# Nanobody design against a bacterial MafI family immunity protein

The target, a bacterial MafI family immunity protein: MEIITKDILARKILDYLHHQLTIEQLVGWAEQAMIDGEYEEDAFDVISDIVARIGLADVRAFGLLWADCEKHLKNLGYEISIESRTGS

The starting nanobody (VHH), numbered sequentially along the chain: QVQLVESGGALVQPGGSLRLSCAASGFTISSYLMSWYRQAPGKEREWVAAIFKSGGRTSYEDSVKGRFTISRDDARNTVYLQMNSLKPEDTAVYYCARHEKVGGDVETYWGQGTQVTVSS

The predicted pose of the binder on its target:
Amino acid sequence: MEIITKDILARKILDYLHHQLTIEQLVGWAEQAMIDGEYEEDAFDVISDIVARIGLADVRAFGLLWADCEKHLKNLGYEISIESRTGS
Amino acid sequence: QVQLVESGGALVQPGGSLRLSCAASGFTISSYLMSWYRQAPGKEREWVAAIFKSGGRTSYEDSVKGRFTISRDDARNTVYLQMNSLKPEDTAVYYCARHEKVGGDVETYWGQGTQVTVSS
């Protein structure tokens, strides 16, 4: 029984942004988290709100936009920026 | 047999209030994630609010946050949606839903819906 923290949720969103999760995998994870998940108590409201938006608001058809992910990560205490680098 | 029966839909003026009820039978609502969805004519069904089994906490779609409240009464096995400050864009058939993990997938059971119409 895994406790879902702000960091765990942020990692899932980051993994999606880095193509380590597909939208289907992210949505499936969020659906399971809504049903069986336990959340860290002092962040329950922010975690449950984001998990519900990902799992219940049918984002499979449209995906999560970068702006949506930035908003979620900001609410979890993260900031993101896009950097580009010359490949090695 | 699992059954969800919504009621309380009506015609109301903008700014009005309604409370929808979802009477559940065949299962105990406190053991499940329960939610409200709505579907306006010609649109896809959209999520409105959820009440989690753990601690009874709630989450809302942005356009209804602060105006709608989902709650439950375990003794009556009923989920409610209190809708205040209603707007014409809230016009829809409102559905109660139960979400359940089945065989590694999520299954959603839907009620029949109740019509809410907001018009002057």

All structures, and the effect of every sequence change on binding, were computed rather than measured.

## CDR3 and the target helix around Ile35

The first mutant, Lys101Leu in the binder's CDR3, left predicted binding essentially unchanged. The lysine had lain against target Gln32 and Ile35, with a hydrogen bond to Gln32 and a salt bridge to Asp36. Leucine touched the same residues without the polar bonds, so nonpolar contact may have compensated. The starting design stayed as the parent, meaning the best design so far.

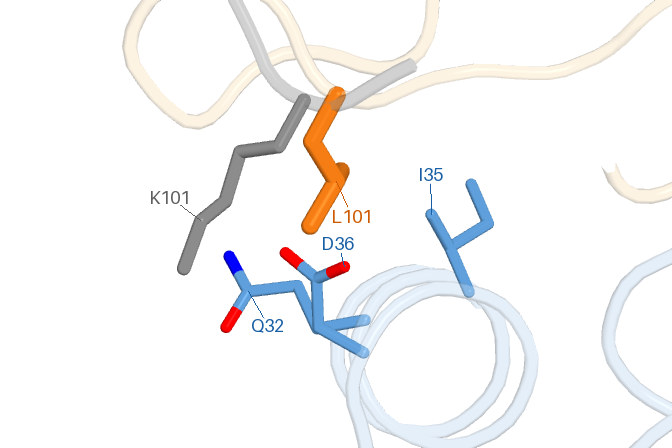
Lys101Leu beside target Gln32, Ile35 and Asp36, with the old side chain gray, the new one orange and target residues blue. These views use one predicted model apiece and draw its polar contacts as dashes; only those that persist from model to model count as bonds in the text.

Leu33Val/Lys101Arg was also predicted to be neutral and was not kept. In CDR1, Val33 retained the contact with target Met34 and added Ile35. Arg101 preserved the salt bridge to target Asp36 but lost the Gln32 hydrogen bond and the Ile35 contact.

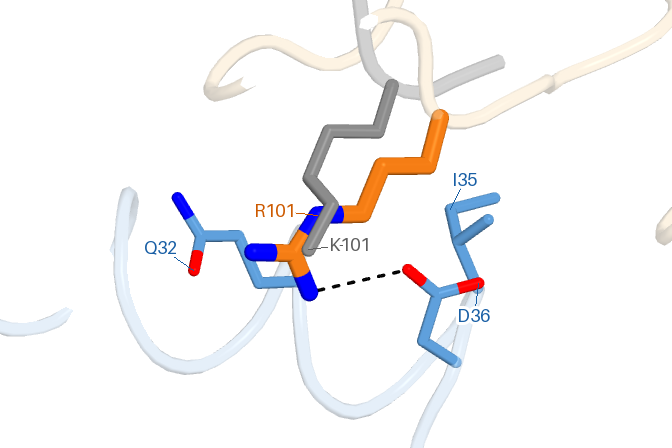
Lys101Arg with target Gln32, Ile35 and Asp36.

## CDR2 and the target loop around Glu38

Ser54Arg/Gly55Arg was predicted to improve binding and became the parent. Ser54 had only grazed target Phe44, and Gly55 had no consistent partner. Now Arg54 formed a salt bridge with target Glu38, and Arg55 with Glu41. Long, positive side chains plausibly suited this acidic loop, though neither replacement could be credited alone.

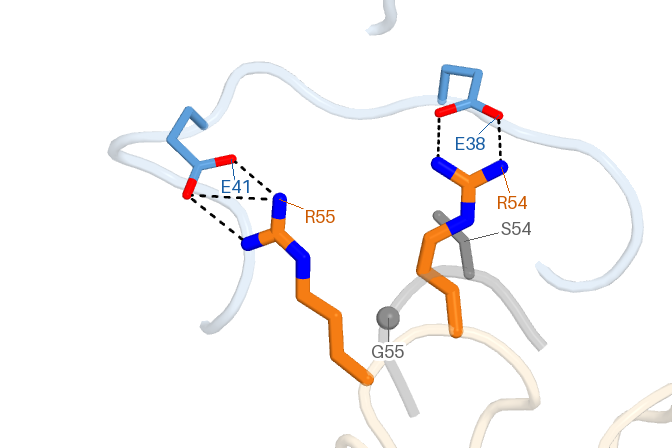
Ser54Arg/Gly55Arg with target Glu38 and Glu41.

The predicted effect of Phe52Leu/Lys53Arg was strongly negative. In the parent, Phe52 rested against target Met34, Ser48 and Ala52, while Lys53 hydrogen-bonded to the backbone of target Ile35. The mutant could not be placed reliably on the target, leaving no new contacts to interpret.

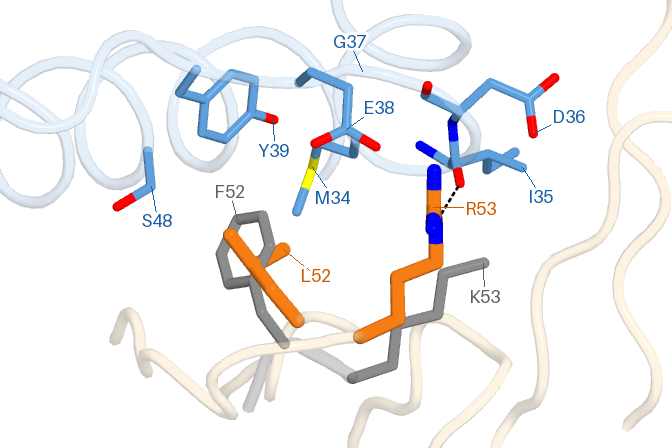
Phe52Leu/Lys53Arg with the target stretch from Met34 to Tyr39, and Ser48.

## CDR side chains over the target helices

Glu100Gly in CDR3 greatly improved predicted binding and was carried forward. Both residues merely brushed target Ile35, so direct contacts did not explain the gain. Nearby, binder His99 picked up a contact with Ile35 and binder Leu33 lost one. Glycine may have let the loop settle differently, or helped by removing a negative charge near an acidic surface.

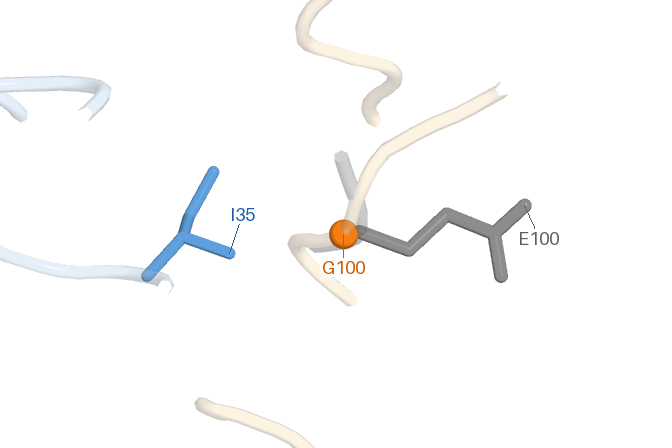
Glu100Gly next to target Ile35.

Phe52Leu on its own was predicted to impair binding. The aromatic ring had spanned target Met34, Tyr39, Ser48 and Ala52, whereas leucine made only a glancing contact with Ser48. The smaller side chain probably could not fill the space between these parts of the target.

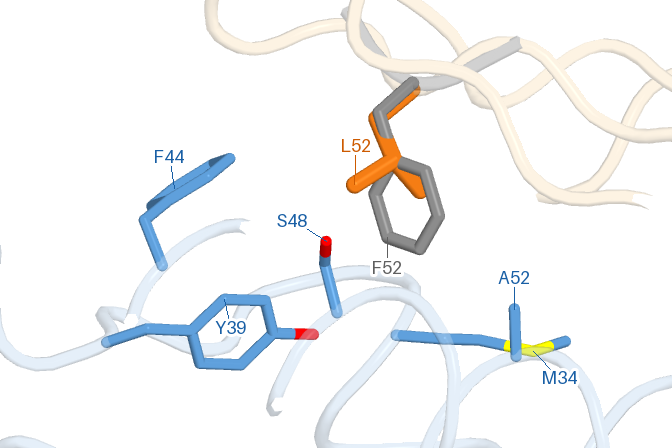
Phe52Leu among target Met34, Tyr39, Phe44, Ser48 and Ala52.

With Ser59Gly in CDR2, predicted binding was sharply reduced. The serine had sat against target Asp49 and hydrogen-bonded to it, but glycine hardly reached that residue. Binder Arg54 also lost a salt bridge it had by then formed with target Glu41, and Arg55 lost touch with target Phe44. The small hydroxyl may therefore have helped position the whole loop.

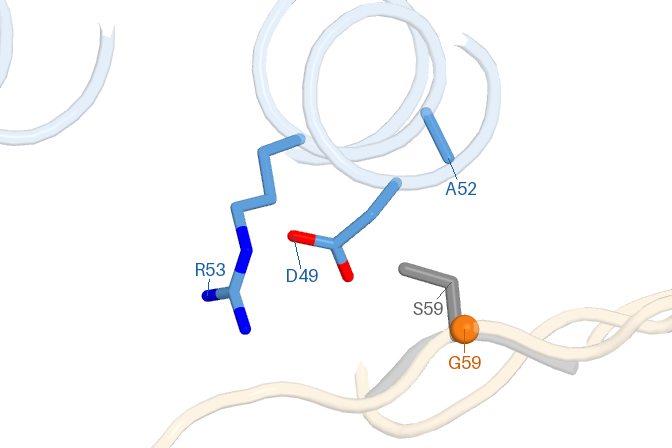
Ser59Gly with target Asp49, Ala52 and Arg53.

Leu33Phe/Gly104Gln had a negative predicted effect. Phe33 met target Met34 and Leu56, just as leucine did in the parent, and Gln104 in CDR3 stayed as marginal to target Gln32 as glycine had been. Binder Lys53 even gained a salt bridge to target Asp36. The added bulk found no new partners, but the contacts did not account for the decline.

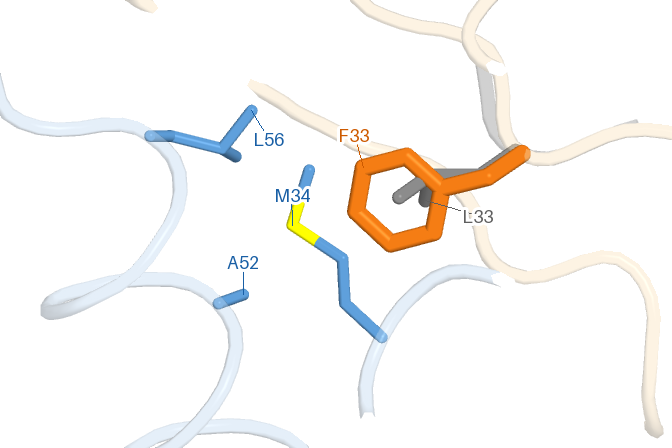
Leu33Phe with target Met34, Ala52 and Leu56.

Gly100Glu/Val106Ile was predicted to impair binding severely. Ile106 kept valine's contacts with target Glu31 and Ile35, the restored Glu100 only skimmed Ile35, and binder Lys101 lost its contact there. Since removing this glutamate had helped so much, its return was the likelier cause, although the isoleucine was never tested alone.

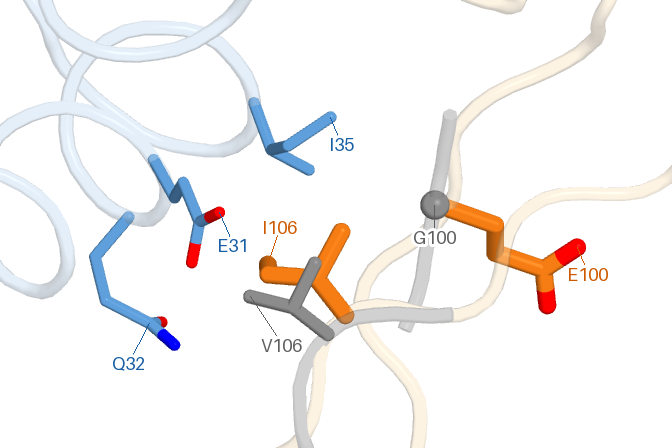
Gly100Glu/Val106Ile with target Glu31, Gln32 and Ile35.

Predicted binding was also greatly reduced by Gly100Leu/Lys101His. Leu100 engaged target Ile35 no more than glycine had. His101 remained against target Gln32 and Ile35 but lacked lysine's hydrogen bond to Gln32 and salt bridge to Asp36. Lys101Leu had shed those bonds without cost in the starting design, which suggested that even an uncharged side chain at 100 was unwelcome, though histidine could have contributed.

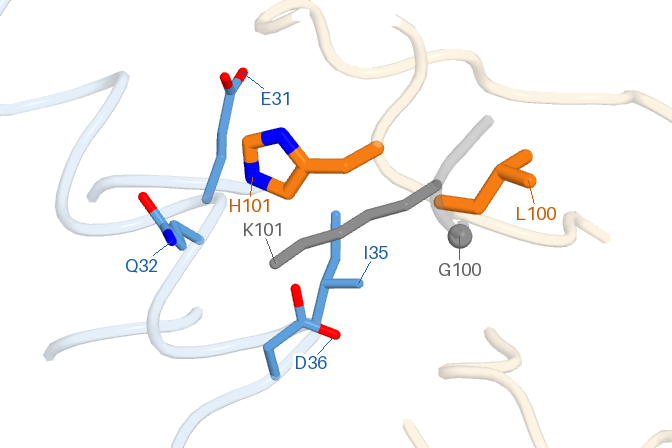
Gly100Leu/Lys101His with target Glu31, Gln32, Ile35 and Asp36.

## The CDR2 tip near target Glu41 and Phe44

Arg55Leu reduced predicted binding. Arginine had paired with target Glu41 and leaned on Phe44, while leucine found no lasting contact. The neighboring binder Arg54 lost its own hold on Glu41 and Phe44, hinting that these loop positions depended on each other.

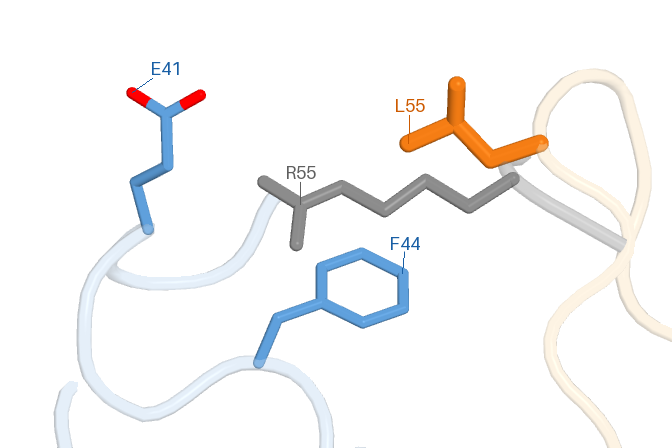
Arg55Leu with target Glu41 and Phe44.

For Gly56Ala/Arg57Ala the predicted effect was positive, and this mutant became the parent. Position 56 had no steady partner before or after. Ala57 stayed against target Phe44 but gave up arginine's salt bridge to Asp45 and its hydrogen bond to that residue's backbone. Meanwhile binder Ser59 gained a hydrogen bond to the backbone of target Asp49. A stiffer or less crowded loop may have outweighed the lost bonds, and either replacement could have been responsible.

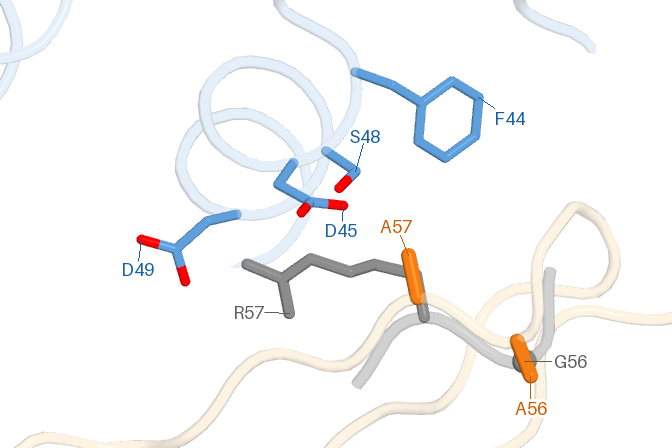
Gly56Ala/Arg57Ala with target Phe44, Asp45, Ser48 and Asp49.

Arg54Asn/Arg55Val was predicted to impair binding. In the parent both arginines lay against target Phe44, with Arg54 bridging to Glu38 and Glu41 and Arg55 to Glu41. Asn54 made no stable contact and Val55 kept only Phe44, so nonpolar contact apparently could not stand in for charge pairing.

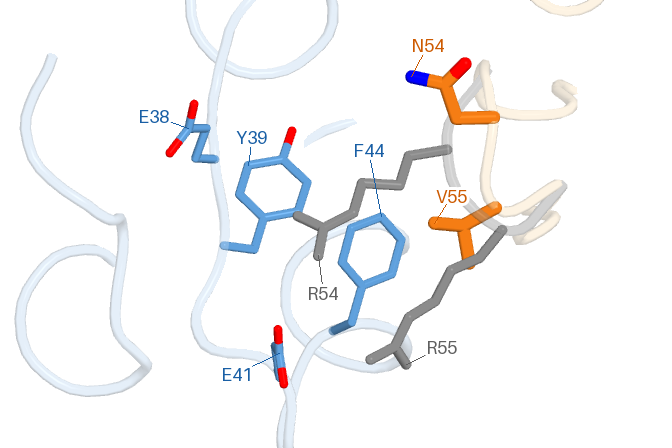
Arg54Asn/Arg55Val with target Glu38, Tyr39, Glu41 and Phe44.

## The target's helical face and adjoining loop

Phe52Leu, repeated in the updated parent, again reduced predicted binding. Phenylalanine's contacts with target Met34, Tyr39, Ser48 and Ala52 dwindled to light touches on Tyr39 and Ser48. The apparent need for a large side chain here had survived the changes at the CDR2 tip.

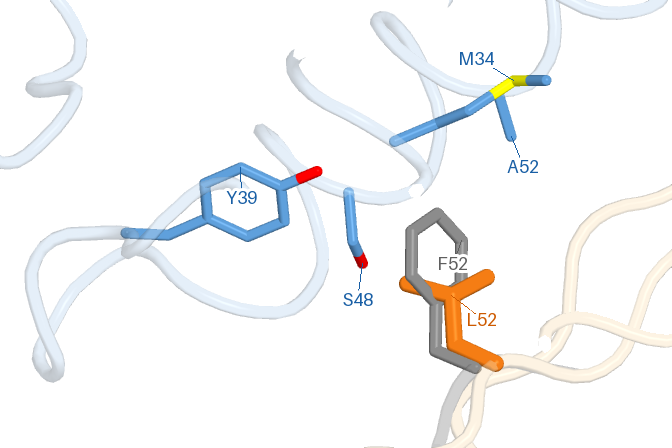
Phe52Leu with target Met34, Tyr39, Ser48 and Ala52.

Ala50Asp/Ser59Pro in CDR2 had a strongly negative predicted effect. Ala50 had been just within reach of target Leu56, and Ser59 had hydrogen-bonded to the side chain and backbone of target Asp49. No trustworthy arrangement emerged for the mutant. On chemical grounds, either a charge beside a leucine or a rigid proline with no hydrogen bond donor could have done the damage.

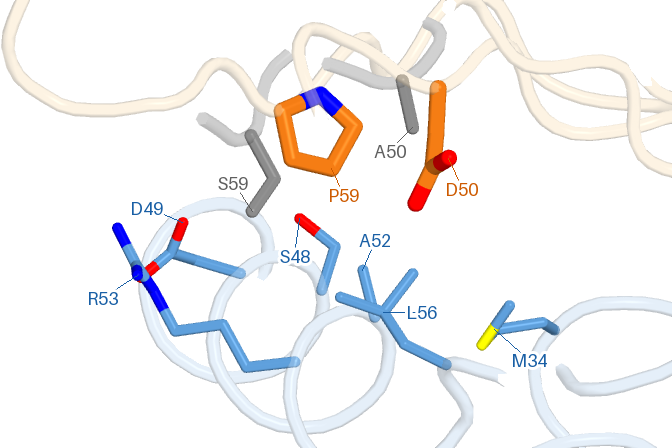
Ala50Asp/Ser59Pro with target Met34, Ser48, Asp49, Ala52, Arg53 and Leu56.

Predicted binding was reduced by Val106Trp in CDR3. Tryptophan kept valine's contacts with target Glu31 and Ile35 and extended to Met34 and Leu56, so lost contacts were not the explanation. The large ring may have crowded a patch that binder Leu33 and His99 already covered.

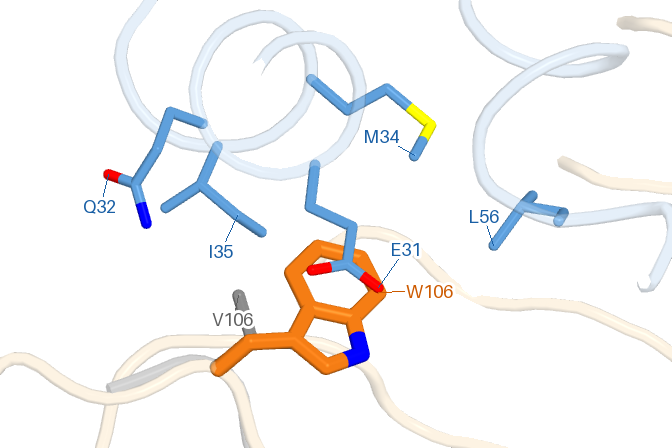
Val106Trp with target Glu31, Gln32, Met34, Ile35 and Leu56.

Arg54Gly/Arg55Gly was predicted to impair binding greatly. The salt bridges to target Glu38 and Glu41 and the arginines' contacts with Phe44 disappeared, and binder Ser59 lost its bond to the backbone of target Asp49. The drop exceeded that of Arg54Asn/Arg55Val, perhaps because the glycines also loosened the loop and offered Phe44 no side chain.

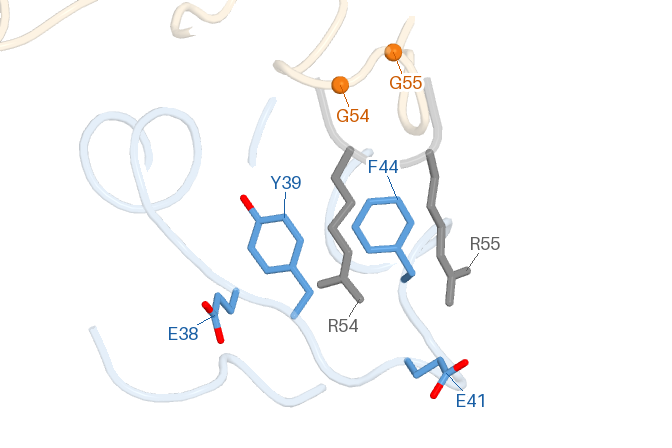
Arg54Gly/Arg55Gly with target Glu38, Tyr39, Glu41 and Phe44.

## The whole interface

The best design carried Ser54Arg/Gly55Arg/Gly56Ala/Arg57Ala/Glu100Gly. Its predicted binding was greatly improved over the start, and its interface was modelled with confidence.

Its sequence: QVQLVESGGALVQPGGSLRLSCAASGFTISSYLMSWYRQAPGKEREWVAAIFKRRAATSYEDSVKGRFTISRDDARNTVYLQMNSLKPEDTAVYYCARHGKVGGDVETYWGQGTQVTVSS

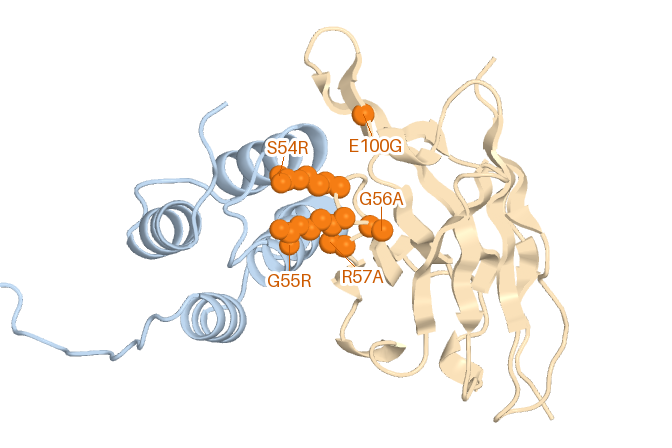
The final complex, with the target pale blue, the binder pale orange and the side chains that differ from the start as orange spheres.

The predictions favored a CDR2 with arginines at 54 and 55 facing target Glu38, Glu41 and Phe44, an aromatic Phe52 spanning target Met34, Tyr39, Ser48 and Ala52, and a small hydrogen bond donor, Ser59, at target Asp49. Alanines at 56 and 57 were favored as a pair. In CDR3 they favored glycine at 100 and a compact valine at 106 by target Glu31 and Ile35, while position 101 tolerated leucine in the starting design. The binder's framework contributed Tyr37 and Trp47 at target Leu56 and Asp62 at target Arg53 and Lys71, though none of these was varied.

The predictions argued against removing the positive charges at binder positions 54 and 55, shrinking Phe52, losing the Ser59 hydroxyl or restoring a side chain at 100. Extra bulk was also disfavored at 106, even when it touched more of the target, and possibly at 33 or 104.